# Shaping a helical minibinder against an IrrE N-terminal-like domain

The target is an IrrE N-terminal-like domain-containing protein from Eubacteriales, possibly a single domain of it, and the binder is a 65-residue minibinder.

Target sequence: MRDNPIQEKCVLAHEIGHILFPPRPGHARYHSRGFHDLEFNERSTTKATVAQDERLAQDWAITVLMSNVEFNRIMEQEEKMSIPKIAEYFEVEQSFVKDRIAYYRRKEEAAGRKVLRWRDLIKKV

Starting binder: SKEARKEMRRLFDSALDVARRYKEKWIEEGGSEEAREELIEKVTKVAEKAIEEAQRIIREEKEKQ

The predicted pose of the binder on its target:
Amino acid sequence: MRDNPIQEKCVLAHEIGHILFPPRPGHARYHSRGFHDLEFNERSTTKATVAQDERLAQDWAITVLMSNVEFNRIMEQEEKMSIPKIAEYFEVEQSFVKDRIAYYRRKEEAAGRKVLRWRDLIKKV
Amino acid sequence: SKEARKEMRRLFDSALDVARRYKEKWIEEGGSEEAREELIEKVTKVAEKAIEEAQRIIREEKEKQ
């Protein structure tokens, strides 16, 4: 078994994110009956809602781990960094860097700025 | 090291417990959307402090090499 404190830091942030952004069942039923009473959440709407809640929790976690000020600077500098180097800089798992880049792209596109490609943001390894 | 892993787990457990207590209080007070923003701010501050300490642990572990 490997000792991996970087992975543990990422797990901590993600778990706190789930405290803030749990799945969105019916509010009264969720609060009073727990998870076993999810009958209206088991339909196609439930699947879409669970995916959105997971993204919200992860989006919160990655922005806490990798601040907007520093991450936007890295995305916008002329000399691009590879994902492993970005992960080393922030001391996070590479998968969290990928999620953070996806978050950055979504925010730039929502603001009406250029549609960004991965090759424009990171150095390939 | 085992000591860094134990310190990290104690940090995790403490931060998660504090975050859960804030959420429980928010629920007890009615769970309003306005108060939810305050909940998020309070939990974010706990997380930022815990993450800074986690980063210190990681840096100190690297320097033991």
């Amino acid at each position: 078994m490997r000792d991996n404190p970087i992975q543990e830091k990422c797990v901590l942030a993600h778990e706190i994110g789930h405290i803030l952004f749990p799945p969105r069942p019916g509010h009264a039923r969720y609060h009073s009956r727990g998870f076993h009473d999810l009958e209206f959440n088991e339909r196609s709407t439930t699947k879409a809602t669970v995916a959105q809640d997971e993204r919200l929790a992860q989006d919160w976690a990655i922005t806490v781990l990798m601040s907007n000020v520093e991450f936007n600077r890295i995305m916008e500098q002329e000399e691009k960094m590879s994902i492993p180097k970005i992960a080393e800089y922030f001391e996070v798992e590479q998968s969290f860097v990928k999620d953070r880049i996806a978050y950055y792209r979504r925010k730039e596109e929502a603001a009406g700025r250029k549609v960004l490609r991965w090759r424009d943001l990171i150095k390939k390894v | 090291s085992k000591e860094a892993r134990k310190e990290m787990r104690r940090l995790f457990d403490s931060a998660l417990d504090v975050a859960r207590r804030y959420k429980e209080k928010w629920i007890e007070e009615g769970g309003s959307e306005e108060a939810r923003e305050e909940l998020i701010e309070k939990v974010t501050k706990v997380a930022e402090k815990a993450i800074e300490e986690a980063q210190r642990i990681i840096r100190e572990e690297k320097e033991k090499q």

The binder lays two helices against the target. The first runs from target Asp3 along Glu8, Leu12 and Ile16 to Ile19. The second covers target Leu20, Phe21 and Trp60, passes Lys9 and ends in a salt bridge to Glu91. All structures and outcomes here come from computer predictions of the interface, not from experiments.

Mutations are always in the binder, and each candidate is compared with the current lead, initially the starting design.

## Along both helices

Q: Would arginine 9 to lysine, arginine 20 to alanine and lysine 23 to arginine together make predicted binding worse or better?

A: Worse. Binder Ala20 hardly reaches target Ile19, which the arginine lay against. Binder Arg23 touches target Ile19 and Pro22 but lacks the lysine's hydrogen bond to the Ile19 backbone. Either loss could matter.

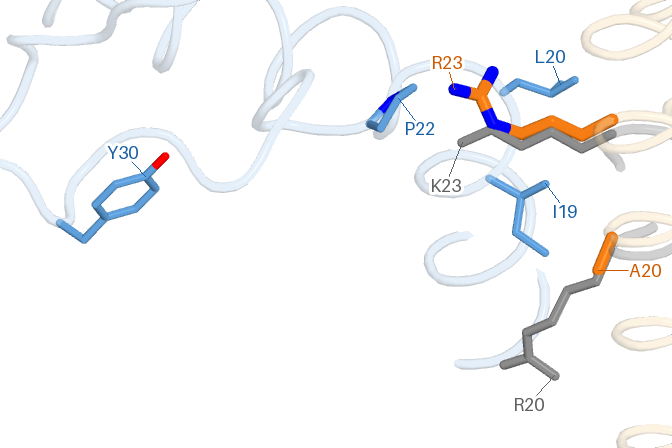
Lysine 23 to arginine and arginine 20 to alanine near target Ile19 and Pro22, with old side chains gray, new ones orange and target residues blue. Only one of the repeated predictions is pictured each time, with dashes for its possible hydrogen bonds; a bond that most other predictions lack is treated as absent in the text.

Q: Is glutamine 55 to tyrosine neutral for predicted binding?

A: No, it is detrimental. The glutamine rests against target Lys9, whereas the ring leans on target Glu91. An aromatic side chain probably suits this charged patch less well.

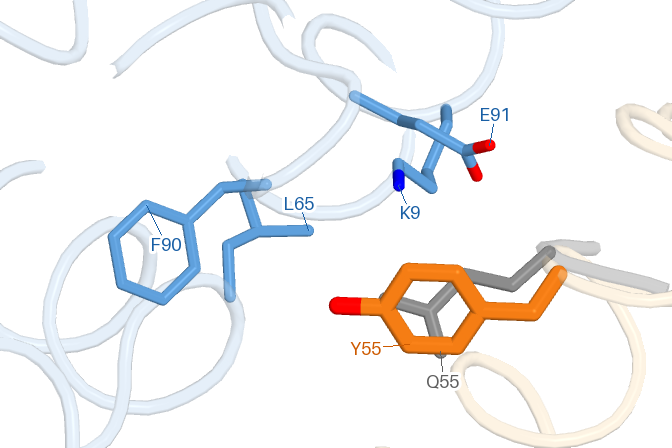
Glutamine 55 to tyrosine beside target Lys9 and Glu91.

Q: With phenylalanine 12 to tyrosine, lysine 25 to glutamate and lysine 62 to arginine, would modelled binding suffer?

A: No, it improves, and this candidate becomes the current lead. Binder Tyr12 keeps the contact with target Leu12 and adds Glu8 and Lys9, polar neighbours that may suit its hydroxyl. Binder Arg62 preserves the bridge to target Glu91, Glu25 stays off the interface, and Arg5 gains a bridge to target Glu8. No mutation can be credited alone.

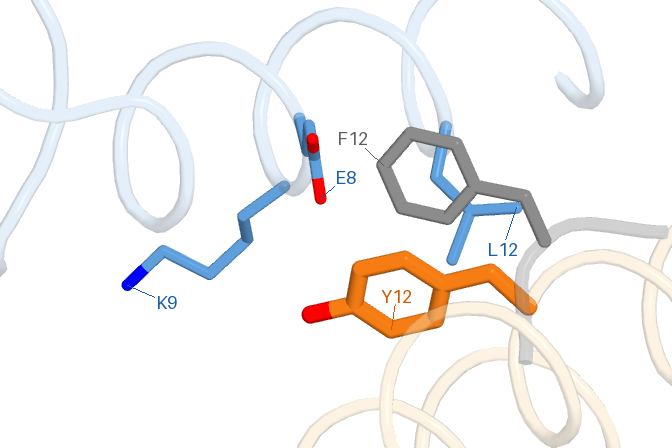
Phenylalanine 12 to tyrosine among target Glu8, Lys9 and Leu12.

## The first helix

Q: Is arginine 5 to leucine with leucine 16 to methionine predicted to be better, worse or a tie?

A: Worse. Binder Leu5 touches target Asn4 but cannot form the arginine's salt bridge to Glu8. Binder Met16 trades target Leu12 for Ile16 and Ile19. The extra hydrophobic contact may not repay the lost charge pair.

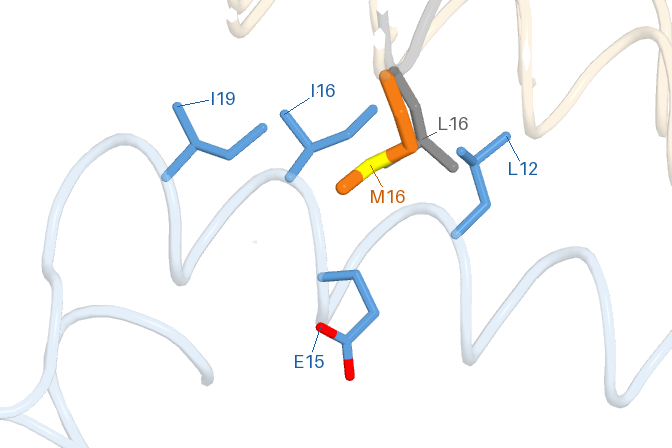
Leucine 16 to methionine near target Leu12, Glu15, Ile16 and Ile19.

Q: Does alanine 19 to asparagine reduce predicted affinity?

A: Yes, greatly. Both side chains only graze target Ile16 and Ile19, so the contacts do not explain the drop. Plausibly, a larger, polar group fits poorly beside these isoleucines.

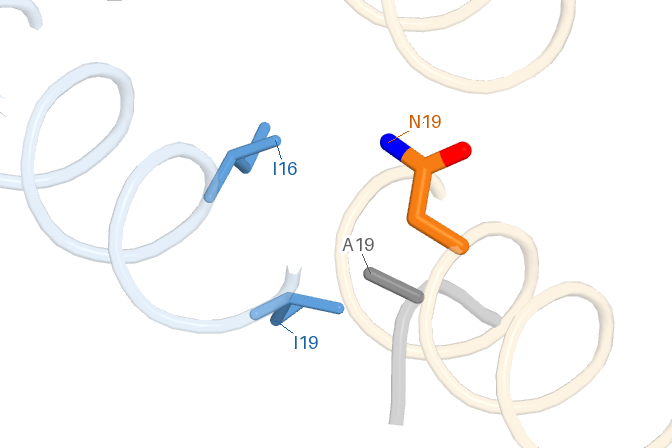
Alanine 19 to asparagine beside target Ile16 and Ile19.

## The hydrophobic centre and its rim

Q: Are isoleucine 27 to valine, glutamate 33 to glutamine and leucine 39 to glycine together positive, negative or null for predicted affinity?

A: Negative, most likely. Binder positions 27 and 33 make no lasting target contact before or after. Glycine 39 gives up the leucine's contact with target Leu20 and may also loosen the helix, making it the main suspect.

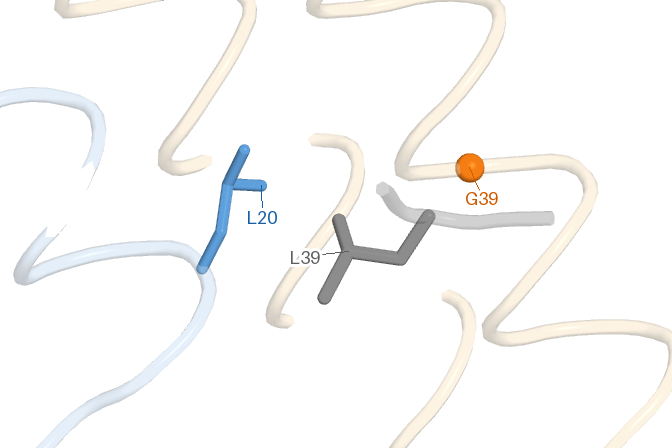
Leucine 39 to glycine opposite target Leu20.

Q: Would tyrosine 12 to methionine, lysine 23 to tyrosine and glutamate 48 to glutamine make computed binding worse or better?

A: Worse. Binder Met12 keeps target Glu8 and Leu12 but loses Lys9. Binder Tyr23 touches target Ile19 and Pro22 without the backbone hydrogen bond, while position 48 still only brushes target Val64. Binder Arg5 also loses its salt bridge, so the cause is hard to assign.

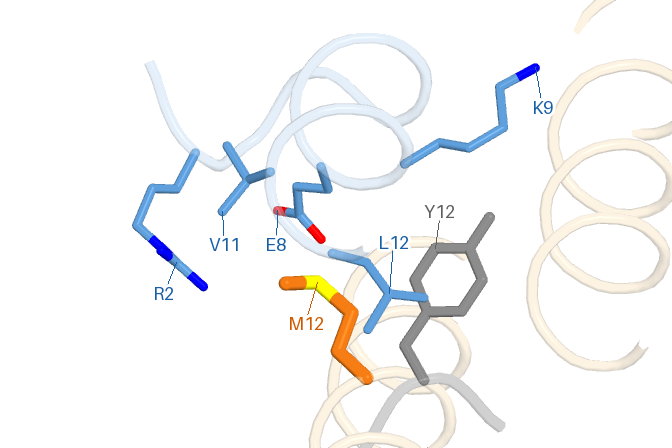
Tyrosine 12 to methionine near target Glu8, Lys9 and Leu12.

Q: Is arginine 36 to histidine with lysine 64 to alanine neutral for predicted binding?

A: No, it is beneficial, and both mutations enter the current lead. Like the arginine, binder His36 hydrogen-bonds to the backbone of target Leu20 and lies against Phe21. Binder position 64 remains off the interface, and Arg5 loses its bridge to target Glu8. These contacts do not explain the gain.

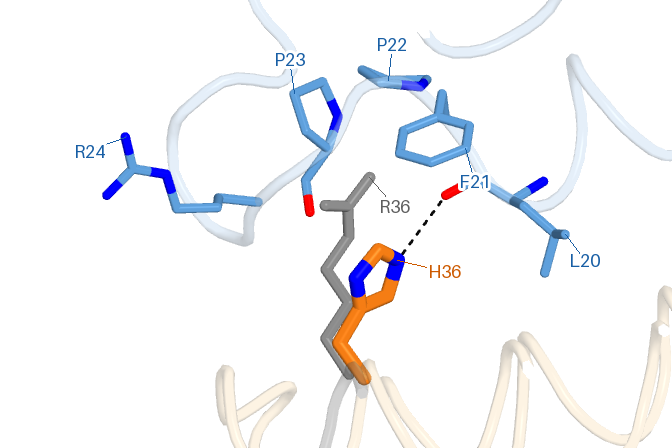
Arginine 36 to histidine beside target Leu20 and Phe21.

## The edges and the connecting loop

Q: With arginine 5 to methionine and glycine 30 to tryptophan, would modelled binding suffer?

A: Yes, badly, and the binder shifts. Binder Arg5 lies against target Asp3 and Pro5, while the methionine meets Asp3, Asn4 and Glu8 with no charge to complement the acids. Binder Trp30 finds no stable partner and may strain the loop between the helices.

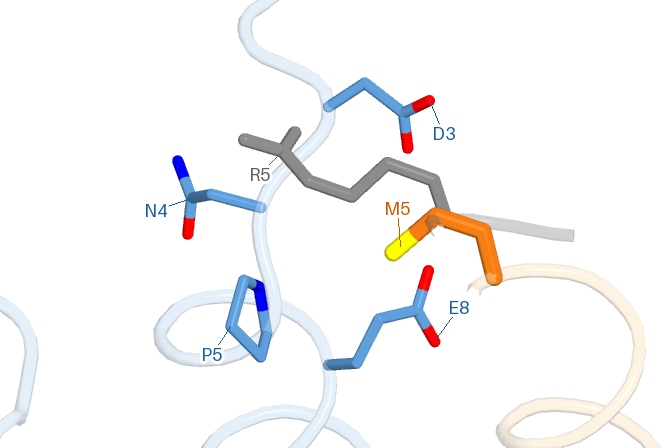
Arginine 5 to methionine near target Asp3, Asn4, Pro5 and Glu8.

Q: Is leucine 39 to valine with glutamine 55 to asparagine predicted to be better, worse or a tie?

A: Worse. Both side chains shorten. Binder Val39 scarcely reaches target Leu20. Binder Gln55 hydrogen-bonds to target Glu91 in the current lead, but asparagine bonds to target Lys9 instead. Reach may matter at either position.

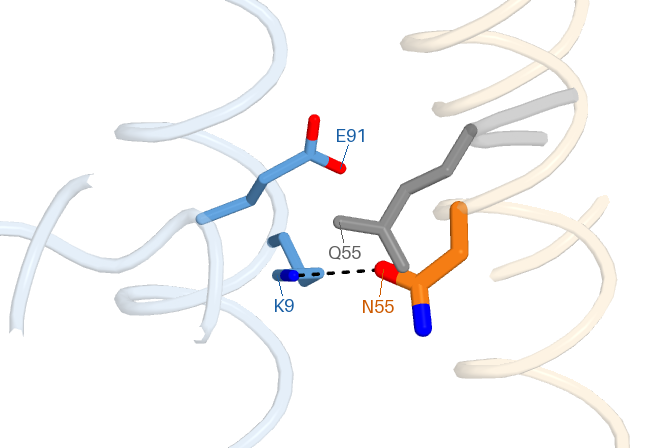
Glutamine 55 to asparagine near target Lys9 and Glu91.

Q: Do arginine 5 to valine, glycine 30 to tyrosine and glutamine 55 to tyrosine reduce predicted affinity?

A: Yes, sharply, and the binder sits differently. Binder Tyr30 gains hydrogen bonds to target His36 and the Pro22 backbone, but binder Val5 and Tyr55 lose hold of the target. New loop contacts apparently cannot offset what is lost elsewhere.

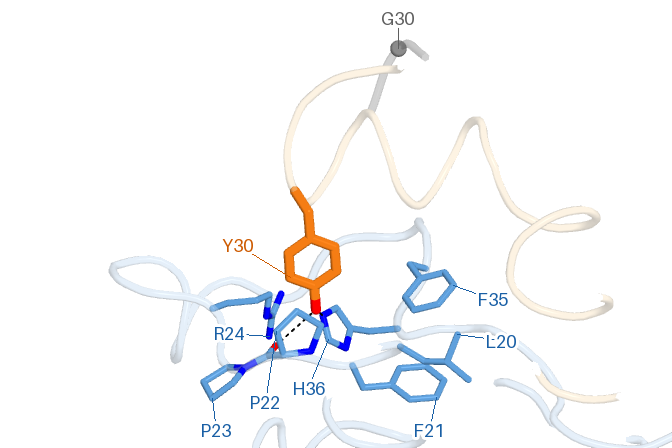
Glycine 30 to tyrosine near target Pro22, Arg24, Phe35 and His36, with the old binder overlaid on the new pose.

Q: Are methionine 8 to leucine, arginine 9 to phenylalanine and isoleucine 40 to valine together positive, negative or null for predicted affinity?

A: Negative, most likely. Binder Leu8 loses target Glu8 and only skims Pro5. Binder Phe9 forfeits the salt bridges that Arg9 makes to target Asp3 and Glu8 in the current lead. The shorter binder Val40 keeps target Leu20 but misses Phe21. All three could contribute.

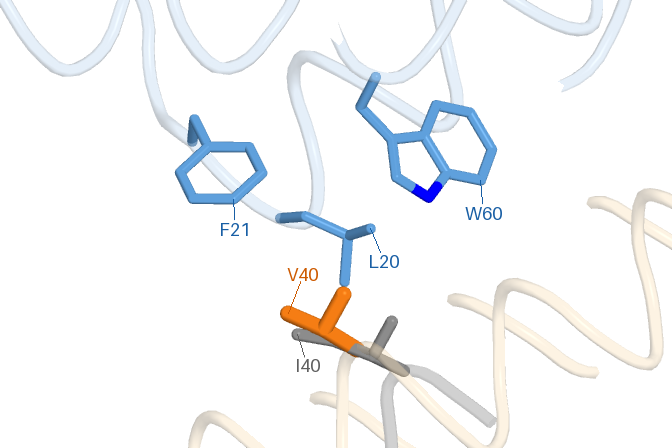
Isoleucine 40 to valine near target Leu20, Phe21 and Trp60.

Q: Would serine 32 to threonine and leucine 39 to methionine make predicted binding worse or better?

A: Far worse. The model cannot place this candidate reliably, so its contacts offer no explanation. Binder Ser32 is a loop residue off the interface, whereas Leu39 meets target Leu20. Every replacement at 39 appears in a poorer candidate, hinting that leucine's shape matters, though none is tested alone.

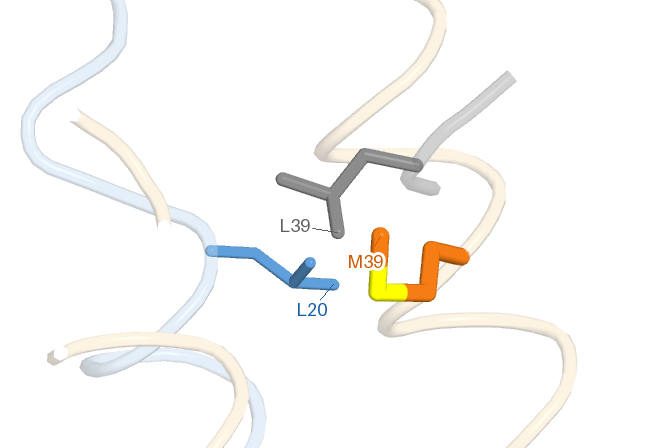
Leucine 39 to methionine near target Leu20, with the candidate overlaid on the earlier design's pose.

## Around target Asp3, Glu8 and Ile19

Q: Are arginine 5 to asparagine, leucine 16 to serine and alanine 19 to methionine together neutral for computed binding?

A: No, they are strongly detrimental, and the binder shifts. Binder Asn5 leaves target Asp3 and Pro5 to hydrogen-bond with the Arg2 backbone, and binder Ser16 abandons target Leu12. Binder Met19 presses against target Ile16 and Ile19, where its bulk may push the helix aside. Binder His36 also loses target Leu20 and Phe21.

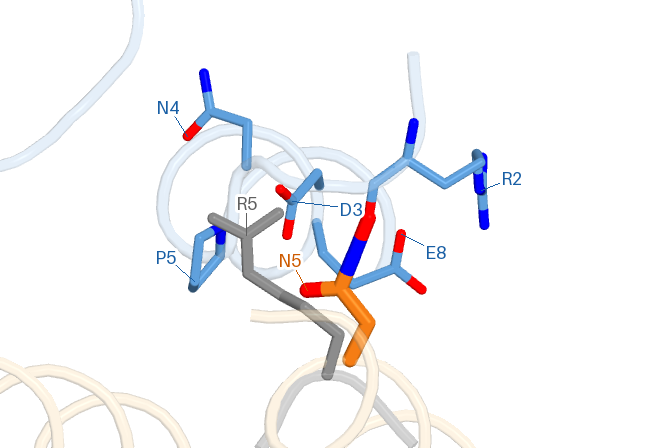
Arginine 5 to asparagine near target Arg2, Asp3 and Pro5, with the old binder overlaid on the new pose.

Q: With methionine 8 to glutamate, alanine 19 to serine and glutamine 55 to lysine, would predicted binding suffer?

A: Yes. Binder Glu8 replaces contact with target Pro5 and Glu8 by a negative charge close to that same glutamate, which probably repels it. Binder Ser19 has a looser hold on target Ile19 than alanine. Binder Lys55 loses the hydrogen bond to target Glu91 and forms no salt bridge in its place.

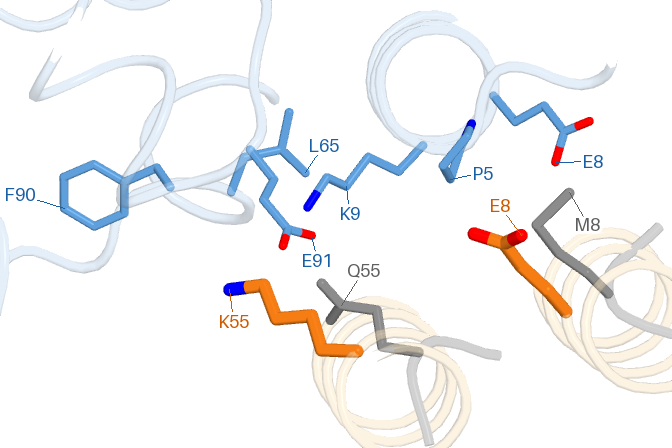
Methionine 8 to glutamate and glutamine 55 to lysine near target Pro5, Glu8, Lys9 and Glu91.

Q: Is arginine 20 to tryptophan predicted to be better, worse or a tie?

A: Roughly a tie, so the current lead keeps arginine. Both side chains rest on target Ile19, suggesting that this position supplies surface more than charge.

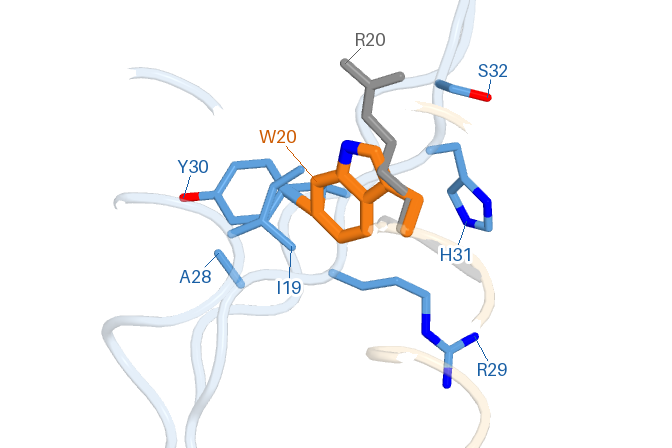
Arginine 20 to tryptophan near target Ile19 and Tyr30, with the old binder overlaid on the new pose.

Q: Do arginine 9 to lysine, tryptophan 26 to tyrosine and glycine 31 to methionine reduce predicted affinity?

A: Yes, greatly. Though still positive, binder Lys9 does not keep the arginine's bridges to target Asp3 and Glu8, perhaps for lack of reach. Binder positions 26 and 31 make no lasting target contact in either design, but could alter the turn between the helices.

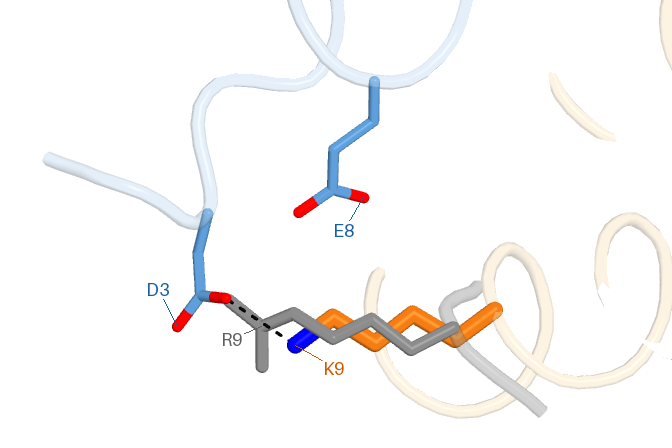
Arginine 9 to lysine near target Asp3 and Glu8.

Q: Is methionine 8 to arginine positive, negative or null for predicted affinity?

A: Positive, most likely, and this candidate becomes the current lead. Where methionine simply lies against target Pro5 and Glu8, binder Arg8 forms salt bridges to Asp3 and Glu8, although binder Arg9 gives up its bridge to Glu8. Farther along, binder Lys23 gains a hydrogen bond to the target Pro22 backbone, and binder Trp26 and Ile27 meet target Pro23 and Pro25. Charge matching is the probable reason, consistent with the poorer leucine and glutamate candidates.

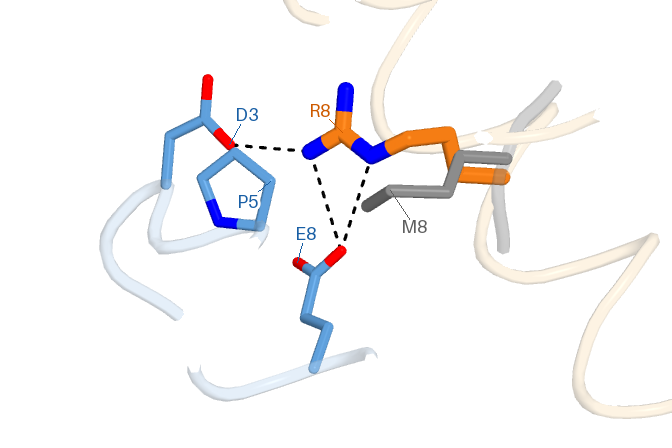
Methionine 8 to arginine near target Asp3, Pro5 and Glu8.

Q: Would lysine 23 to tyrosine and histidine 36 to methionine make modelled binding worse or better?

A: Neither, to any clear degree, so the current lead stands. Both positions lose their hydrogen bonds to the target backbone, and binder Trp26 and Ile27 lose their proline contacts. Binder Tyr23 spreads over target Ile19, Leu20 and Pro22, while Met36 stays on target Phe21, so hydrophobic contact may compensate.

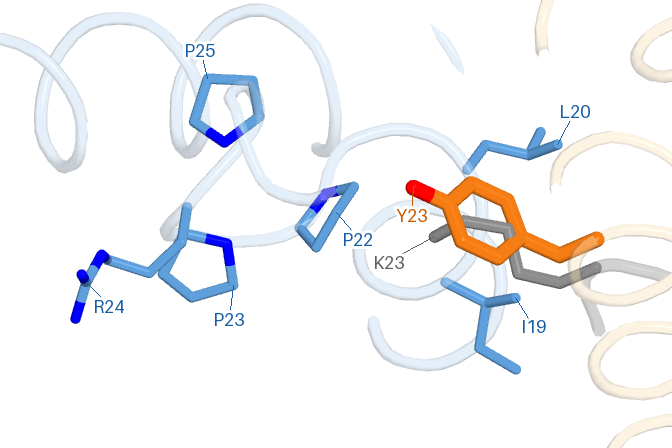
Lysine 23 to tyrosine near target Ile19, Leu20 and Pro22.

## What the target asks of a binder

The best design carries methionine 8 to arginine, phenylalanine 12 to tyrosine, lysine 25 to glutamate, arginine 36 to histidine, lysine 62 to arginine and lysine 64 to alanine. Its interface is modelled with confidence, and it is predicted to bind far better than the starting design.

Final binder: SKEARKERRRLYDSALDVARRYKEEWIEEGGSEEAHEELIEKVTKVAEKAIEEAQRIIREEREAQ

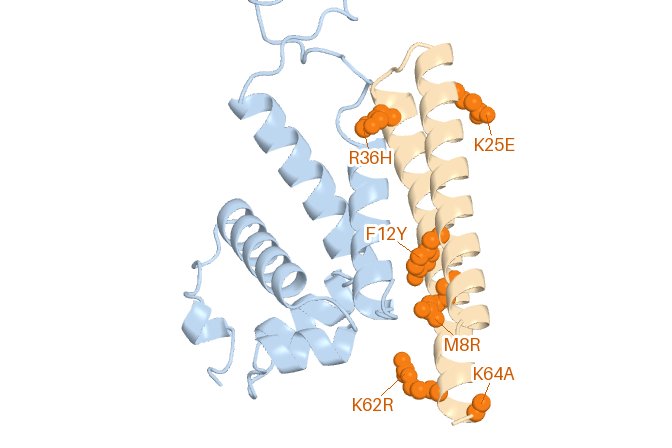
The final complex, with the target pale blue, the binder pale orange and side chains that differ from the start as orange spheres.

Near target Asp3 and Glu8, the predictions favor arginine at binder position 8, the only gain traced to a single mutation. They also lean toward keeping binder Arg5 and Arg9, although these are only ever changed alongside other residues.

Along target Leu12, Ile16 and Ile19, they favor binder Tyr12, Leu16 and a small Ala19, with either arginine or tryptophan at position 20. Binder Leu39, Ile40 and Val43 cover target Leu20, and Thr44 hydrogen-bonds to target Trp60. Binder Lys23 and His36 reach the target backbone, though tyrosine and methionine together do about as well. Toward target Glu91, the favored design keeps binder Gln55 and a positive charge at 62.

The predictions disfavor asparagine at binder position 19 and tyrosine at 55. With less certainty, they also argue against an acid at 8, larger residues generally at 19, shorter side chains at 39 and 40, and replacing the loop glycines at 30 and 31 with bulky residues.